The target is an OmpA family protein from Cystobacterineae: MNRLLPALVLALSLAGCAARTRNTADTSSAATPPASPPSAQAPAPRAQEDSEADAQRQLAALETAPVHFTLDSSTLTPESQEALVRLAEALRQRPRARVQVSGHTCELGTTEYNLALGRRRAAVVEGYLVRLGVEPQRISTLSYGEERPLDDRESEDARARNRRAEFSFRLDS

The starting design is a 68-residue minibinder: RPRELRPGFSEEDYEAFEELLDEARERAEAEGRDVRRGFQEAIAEIYFATGDFDLFDALTDVKQEMLQ

Here is the predicted structure of the unmutated complex.
Amino acid sequence: MNRLLPALVLALSLAGCAARTRNTADTSSAATPPASPPSAQAPAPRAQEDSEADAQRQLAALETAPVHFTLDSSTLTPESQEALVRLAEALRQRPRARVQVSGHTCELGTTEYNLALGRRRAAVVEGYLVRLGVEPQRISTLSYGEERPLDDRESEDARARNRRAEFSFRLDS
Amino acid sequence: RPRELRPGFSEEDYEAFEELLDEARERAEAEGRDVRRGFQEAIAEIYFATGDFDLFDALTDVKQEMLQ
Repeated sequence: MNRLLPALVLALSLAGCAARTRNTADTSSAATPPASPPSAQAPAPRAQEDSEADAQRQLAALETAPVHFTLDSSTLTPESQEALVRLAEALRQRPRARVQVSGHTCELGTTEYNLALGRRRAAVVEGYLVRLGVEPQRISTLSYGEERPLDDRESEDARARNRRAEFSFRLDS
Repeated sequence: RPRELRPGFSEEDYEAFEELLDEARERAEAEGRDVRRGFQEAIAEIYFATGDFDLFDALTDVKQEMLQ
């Protein structure tokens, strides 16, 4: 079996430490805006405006429900999977909606490790949404690591709240 | 209890991960630094050099086992 491990171990022991300082703003989702017409062009203008307001409220409610992780983990719990199913359904019903997934950690650990962990958490969430049918170009990811706590107390309750992935939605024109 | 291996990795791979992290521990101890942070530095270096999430996850598993 030709694994990368022997070469990887050797290369990493020689690499030193000058890796990128951090990838705090990995927001590389600058793909061409979708030009496809909305699939719901049949409604009357007033009914369409009410439907847009409902969509905005539903998306706003989803922004208040981040998914959580245990320490050093990027594994989605069953509760998080159920939440992502609902989020994916909301996105499929609104083809012009985009989501940004930001990964976060608690303060335990080094800054660069927590940046990497936050990136992994966001990537796991993105991968799950893609498996649920959300187009990859509608998802952007970034990591804040430990830099954006929801609760900056040094208690386990605060740390549990900080170990999360958050969602920010945007309706394209 | 037997170790649960992530898909795509063998027990030989995990043994190599342990050796890599043992070297990180030895470096941290020689420098009087915290071992947990030494592991984290090594794992982050590997991640930023490779971009490999599966490797990041497996190394994190081994780190957690070695810190217990």

The site centers on a target helix bearing E112, Y113, A116, L117, R119, R120 and A123, with loop residues D72, G109 and T110 nearby. The binder faces it with helices 2 and 3. All structures and effects on binding here are a prediction model's presumably reasonable guesses, and none is measured. Every mutation is in the binder, and each mutant is compared with the parent sequence, the best design up to that point.

## Mutant 1

Problem: What do E45L and F48Y, both in helix 2, do to binding?

Solution: They are predicted to impair it. Position 45 has no stable contact either way. Y48 keeps the phenylalanine's packing against target E112 and A116 and adds a hydrogen bond to the A116 backbone, while the binder shifts. These contacts do not explain the loss.

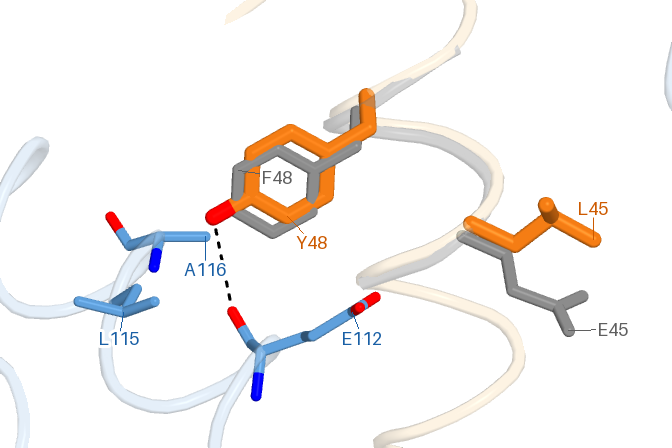
F48Y and E45L near target E112, L115 and A116, with the old binder overlaid on the new pose, old side chains gray, new ones orange and target residues blue. In every panel, a dashed line is a polar contact in that particular model; the discussion ignores those that don't recur across predictions.

## Mutant 2

Problem: How does the starting design respond to A16Q in helix 1 with R37K and E45A in helix 2?

Solution: The trio is predicted to improve binding and becomes the parent sequence. The binder repositions, Q16 gains packing against target L4, and A45 grazes target A11. K37 rests on target T110 as the arginine did. No single mutation can be given the credit.

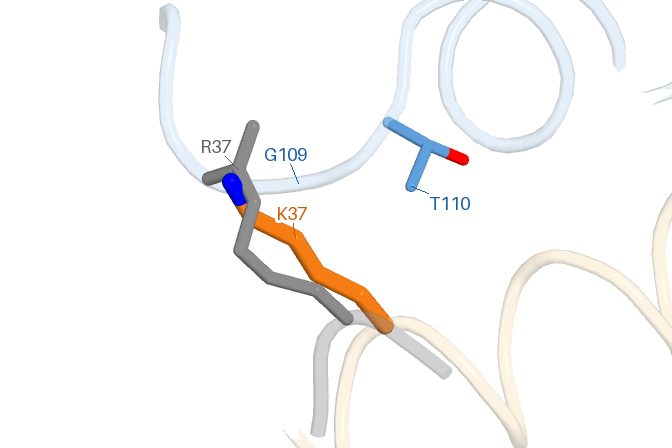
R37K beside target G109 and T110.

## Mutant 3

Problem: Do Q16W in helix 1 and Q64T in helix 3 make a difference?

Solution: Predicted binding is essentially unchanged, so the parent sequence stays. Despite its bulk, W16 only brushes target L4, where glutamine packed. Position 64 remains marginal to target D72. The binder moves and its K63 loses a hydrogen bond to target Y113, apparently at little cost.

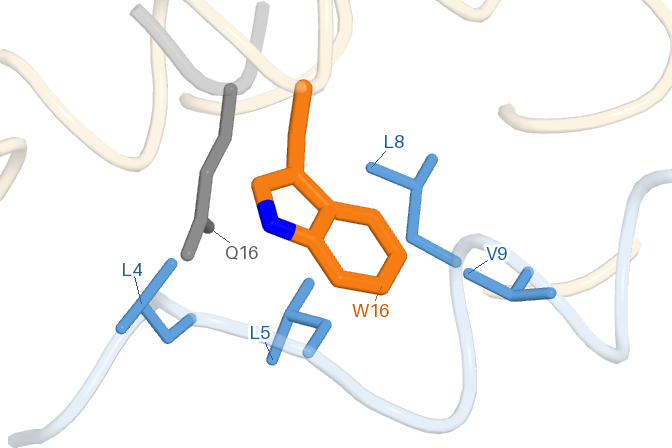
Q16W near target L4, L5, L8 and V9.

## Mutant 4

Problem: What happens when Y47Q and F48Y alter neighboring rings in helix 2?

Solution: This mutant is predicted to impair binding severely. Y47 lay against target A116 and R119, but Q47 reaches only A116. Y48 loses the phenylalanine's hold on target E112, L115 and A116. The binder shifts, and new packing of its T60 on target D72 does not compensate. Less nonpolar cover over the target helix is a plausible cause.

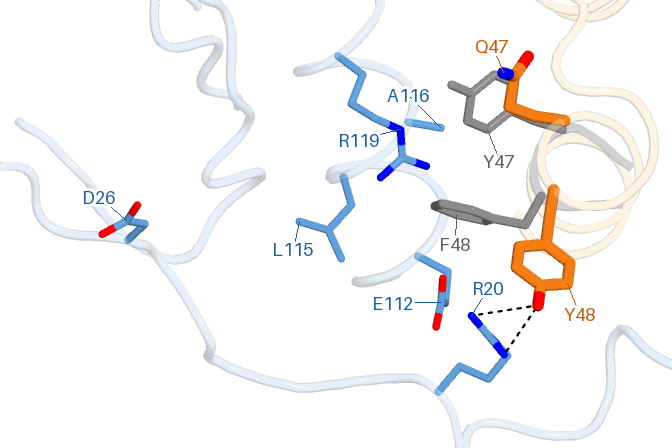
F48Y and Y47Q with target E112, L115, A116 and R119.

## Mutant 5

Problem: How does helix 3 take F53D, L55N and Q64Y?

Solution: Together they are predicted to impair binding. F53 spanned target R119, R120 and A123, whereas D53 engages only R120, through a salt bridge, a backbone hydrogen bond and packing. Y64 hydrogen-bonds to target D72, and N55 grazes target R3. As the binder shifts, its A44, F48 and K63 lose contacts. The new polar bonds seem a poor trade for broad packing.

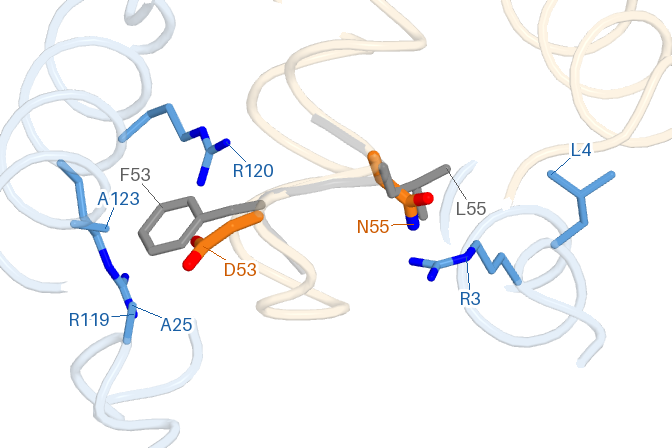
F53D and L55N with target R3, R119, R120 and A123.

## Mutant 6

Problem: What follows from D13E in helix 1 and F53P in helix 3?

Solution: The pair is predicted to impair binding sharply. P53 retains only target R120, giving up R119 and A123, and binder F48 slips off target L115. E13 merely skims the target's N-terminus. Proline's small ring probably cannot cover the surface that phenylalanine does.

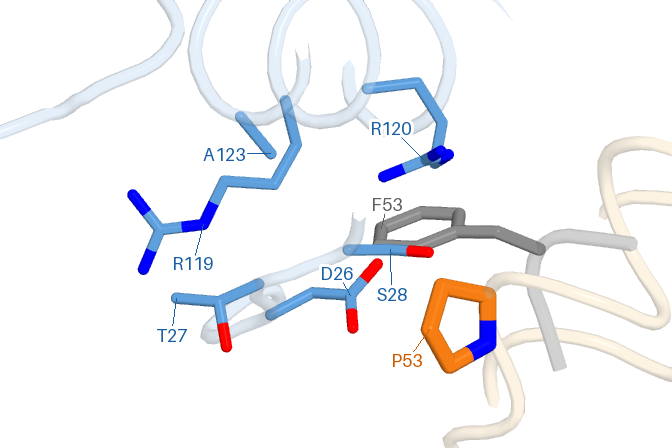
F53P near target R119, R120 and A123.

## Mutant 7

Problem: What if Q16W is paired with F53K?

Solution: The combination is predicted to impair binding greatly, and the binder has no reliable placement. Q16W was tolerated in mutant 3, so suspicion falls on K53. It would replace a ring lying against target R119 and R120 with a positive charge that they should repel.

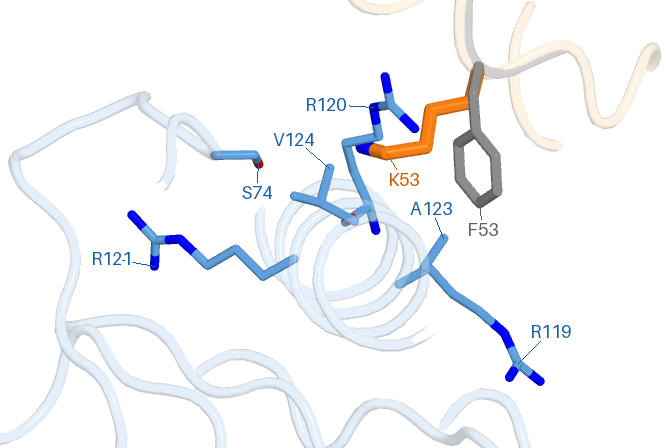
F53K overlaid on the parent sequence's pose, near target R119, R120 and A123.

## Mutant 8

Problem: What is the effect of I43T and A44P in helix 2 with K63M in helix 3?

Solution: They are predicted to impair binding severely, leaving the binder's position uncertain. In the parent sequence, I43 and A44 sit against target Y113, A44 also meets target E112, and K63 bonds to target D72 and Y113. Threonine offers less nonpolar surface, methionine lacks the charge, and proline can kink a helix. Any of these could contribute.

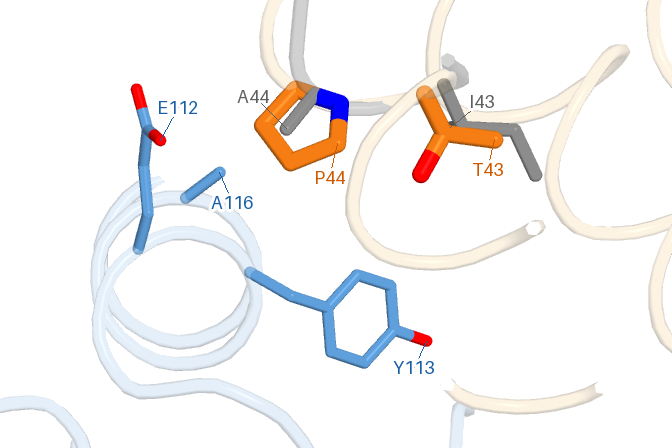
A44P and I43T with target E112, Y113 and A116.

## Mutant 9

Problem: How does K63M fare alongside E23R in helix 1 and I46V in helix 2?

Solution: Predicted binding holds about level, and the parent sequence is kept. M63 packs against target D72, replacing the lysine's salt bridge there and its hydrogen bond to target Y113. R23 and V46 lose contacts with target L12 and A11, respectively. The charge at 63 looks dispensable, which points to positions 43 and 44 in mutant 8.

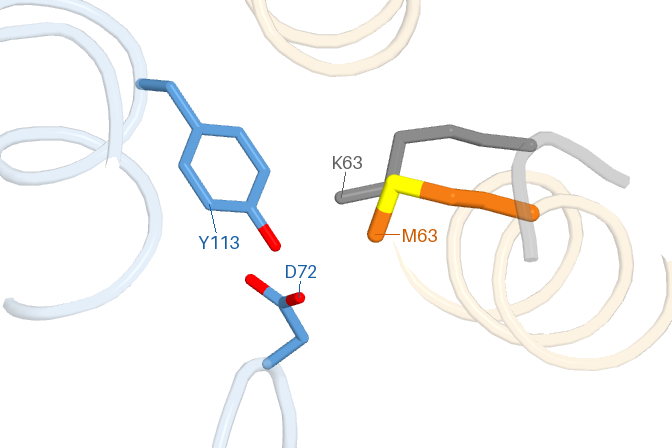
K63M beside target D72 and Y113.

## Mutant 10

Problem: What comes of E41P in helix 2 and F56K in helix 3?

Solution: These are predicted to impair binding drastically, and no dependable complex emerges. E41 only grazed target T110, but F56 nestled among target Y113, A116, L117 and R120. Lysine would bring a charge into that largely nonpolar patch, beside an arginine. Proline may also distort helix 2, so the blame cannot be divided.

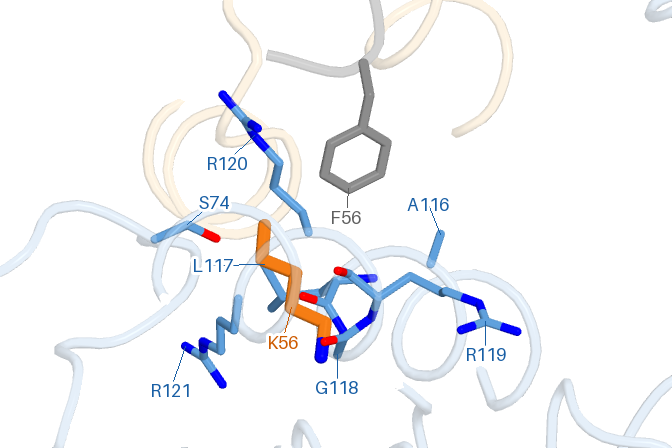
F56K overlaid on the parent sequence's pose, near target A116, L117 and R120.

## Mutant 11

Problem: Where do F48L in helix 2 and T60N in helix 3 leave binding?

Solution: It is predicted to stay about the same, and neither mutation is kept. L48 loses the ring's contacts with target E112, L115 and A116. N60 packs on and hydrogen-bonds to target Y113, which threonine hardly reached. In the shifted pose, binder Y47 leaves target R119 and binder K63 loses its bond to Y113. Gains and losses may cancel.

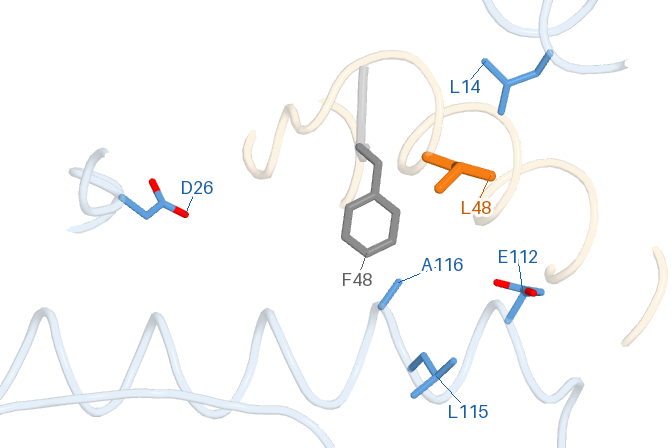
F48L near target E112, L115 and A116.

## Mutant 12

Problem: Do I46V and Y47F, each trimming a helix 2 side chain, matter?

Solution: They are predicted to improve binding, giving a new parent sequence. F47 lies against target A116 and R119 just as tyrosine did, while V46 gives up packing on target A11 and grazes target A7. The contacts show no clear gain. Perhaps this surface prefers a ring without a hydroxyl, though Y47F is not tested alone.

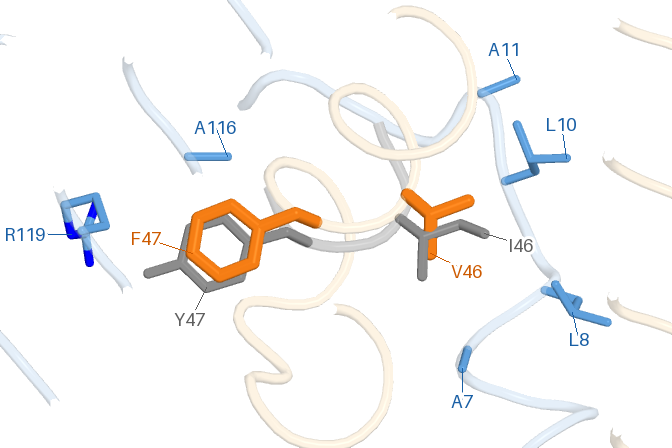
Y47F and I46V with target A7, A11, A116 and R119.

## Mutant 13

Problem: What do F47P and A49V do in the same helix?

Solution: They are predicted to impair binding greatly. P47 loses the ring's contacts with target A116 and R119, and position 49 has no lasting contact before or after. The binder moves, and its F48 comes off target L115 and A116. Proline likely both removes packing and disturbs the helix.

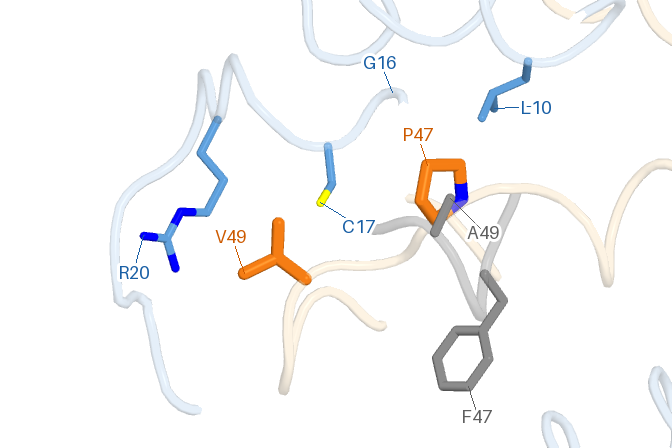
F47P and A49V near target L10, G16, C17 and R20, with the old binder overlaid on the new pose.

## Mutant 14

Problem: How do E12Y in helix 1 and D57E in helix 3 play out?

Solution: The mutant is predicted to impair binding severely. Yet E57 keeps the aspartate's salt bridge to target R120, packs against it and adds a hydrogen bond to target S74. Position 12 makes no stable contact in either form. The binder shifts, but the contacts leave the loss unexplained.

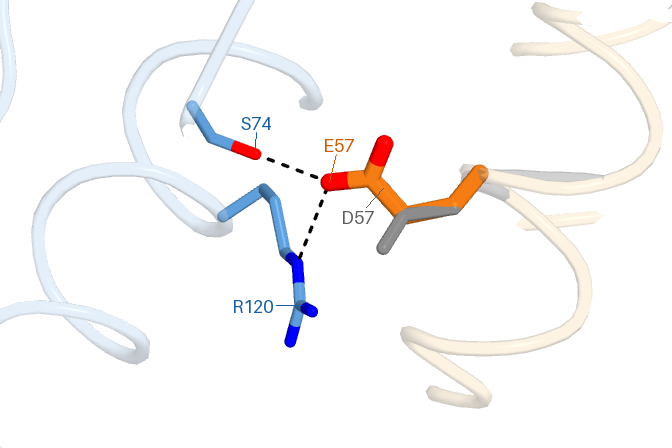
D57E with target S74 and R120, the old binder overlaid on the new pose.

## Mutant 15

Problem: What results from A44P in helix 2 with D54N in helix 3?

Solution: The two are predicted to impair binding heavily, and the binder cannot be placed with confidence. D54 only brushed target R3, whereas A44 fitted against target E112 and Y113. With mutant 8, this suggests that proline, lacking a backbone NH, disrupts the helix where it meets the target.

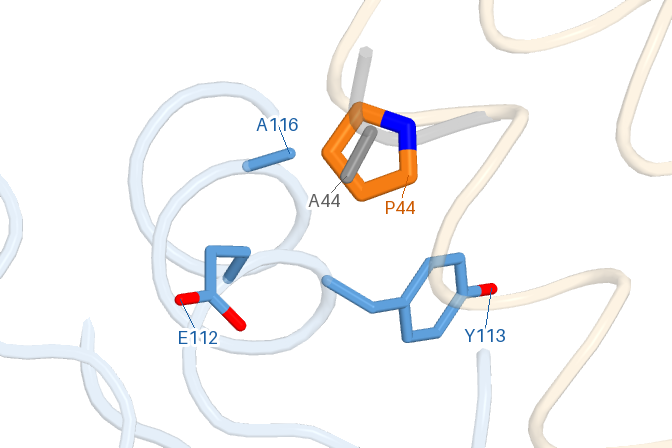
A44P overlaid on the parent sequence's pose, beside target E112, Y113 and A116.

## Mutant 16

Problem: What about F48V in helix 2 and Q64A in helix 3?

Solution: This pairing is predicted to impair binding. V48 abandons target E112, L115 and A116 and just grazes target A19. A64 loses the glutamine's hydrogen bond to target D72. New packing of binder F9 on target L4 and binder V46 on target A11 apparently falls short of repaying those losses.

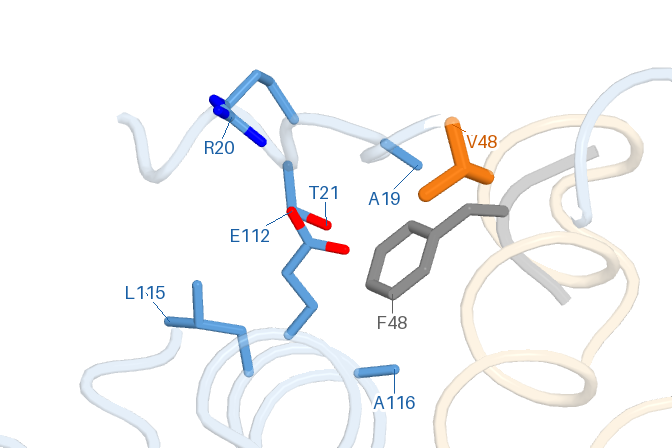
F48V with target A19, E112, L115 and A116.

## Mutant 17

Problem: How does T60N behave when joined by D54E in helix 3?

Solution: Both are carried forward, as the pair is predicted to improve binding. D54 hardly touched target R3, while the longer E54 forms a salt bridge with target R120. N60 again packs on and hydrogen-bonds to target Y113, as binder K63 loses its own bond there. Unlike in mutant 11, F48 remains, which may let the gain show.

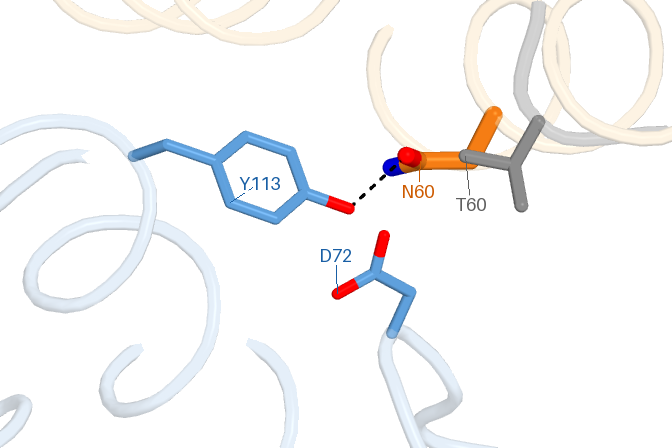
T60N beside target D72 and Y113.

## What the target wants

Mutant 17 is the best design overall, predicted to bind far better than the start. It carries A16Q, R37K, E45A, I46V, Y47F, D54E and T60N: RPRELRPGFSEEDYEQFEELLDEARERAEAEGRDVRKGFQEAIAAVFFATGDFELFDALNDVKQEMLQ

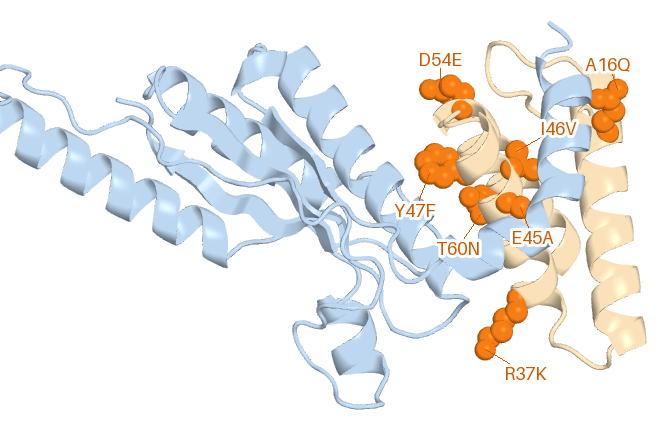
The final complex, with the target pale blue, the binder pale orange and side chains that differ from the start as orange spheres.

The predictions favor a nonpolar face of phenylalanines along the target helix: binder F47 on A116 and R119, F48 on E112, L115 and A116, F53 on R119, R120 and A123, and F56 among Y113, A116, L117 and R120. Binder I43 and the small A44 complete the packing around target Y113.

Polar side chains are favored around this core. Binder E54 and D57 pair with target R120, and N60 hydrogen-bonds to target Y113. Binder K37 and Q40 meet the target loop at T110, while binder R36, Q40 and K63 engage target D72, although methionine seems acceptable at 63.

Although these mutations are never tested singly, the predictions argue against proline in the contacting helices, lysine at 53 or 56, and smaller or more polar replacements for the phenylalanines, with leucine at 48 a possible exception. An extra hydrogen bond or salt bridge does not by itself ensure better predicted binding.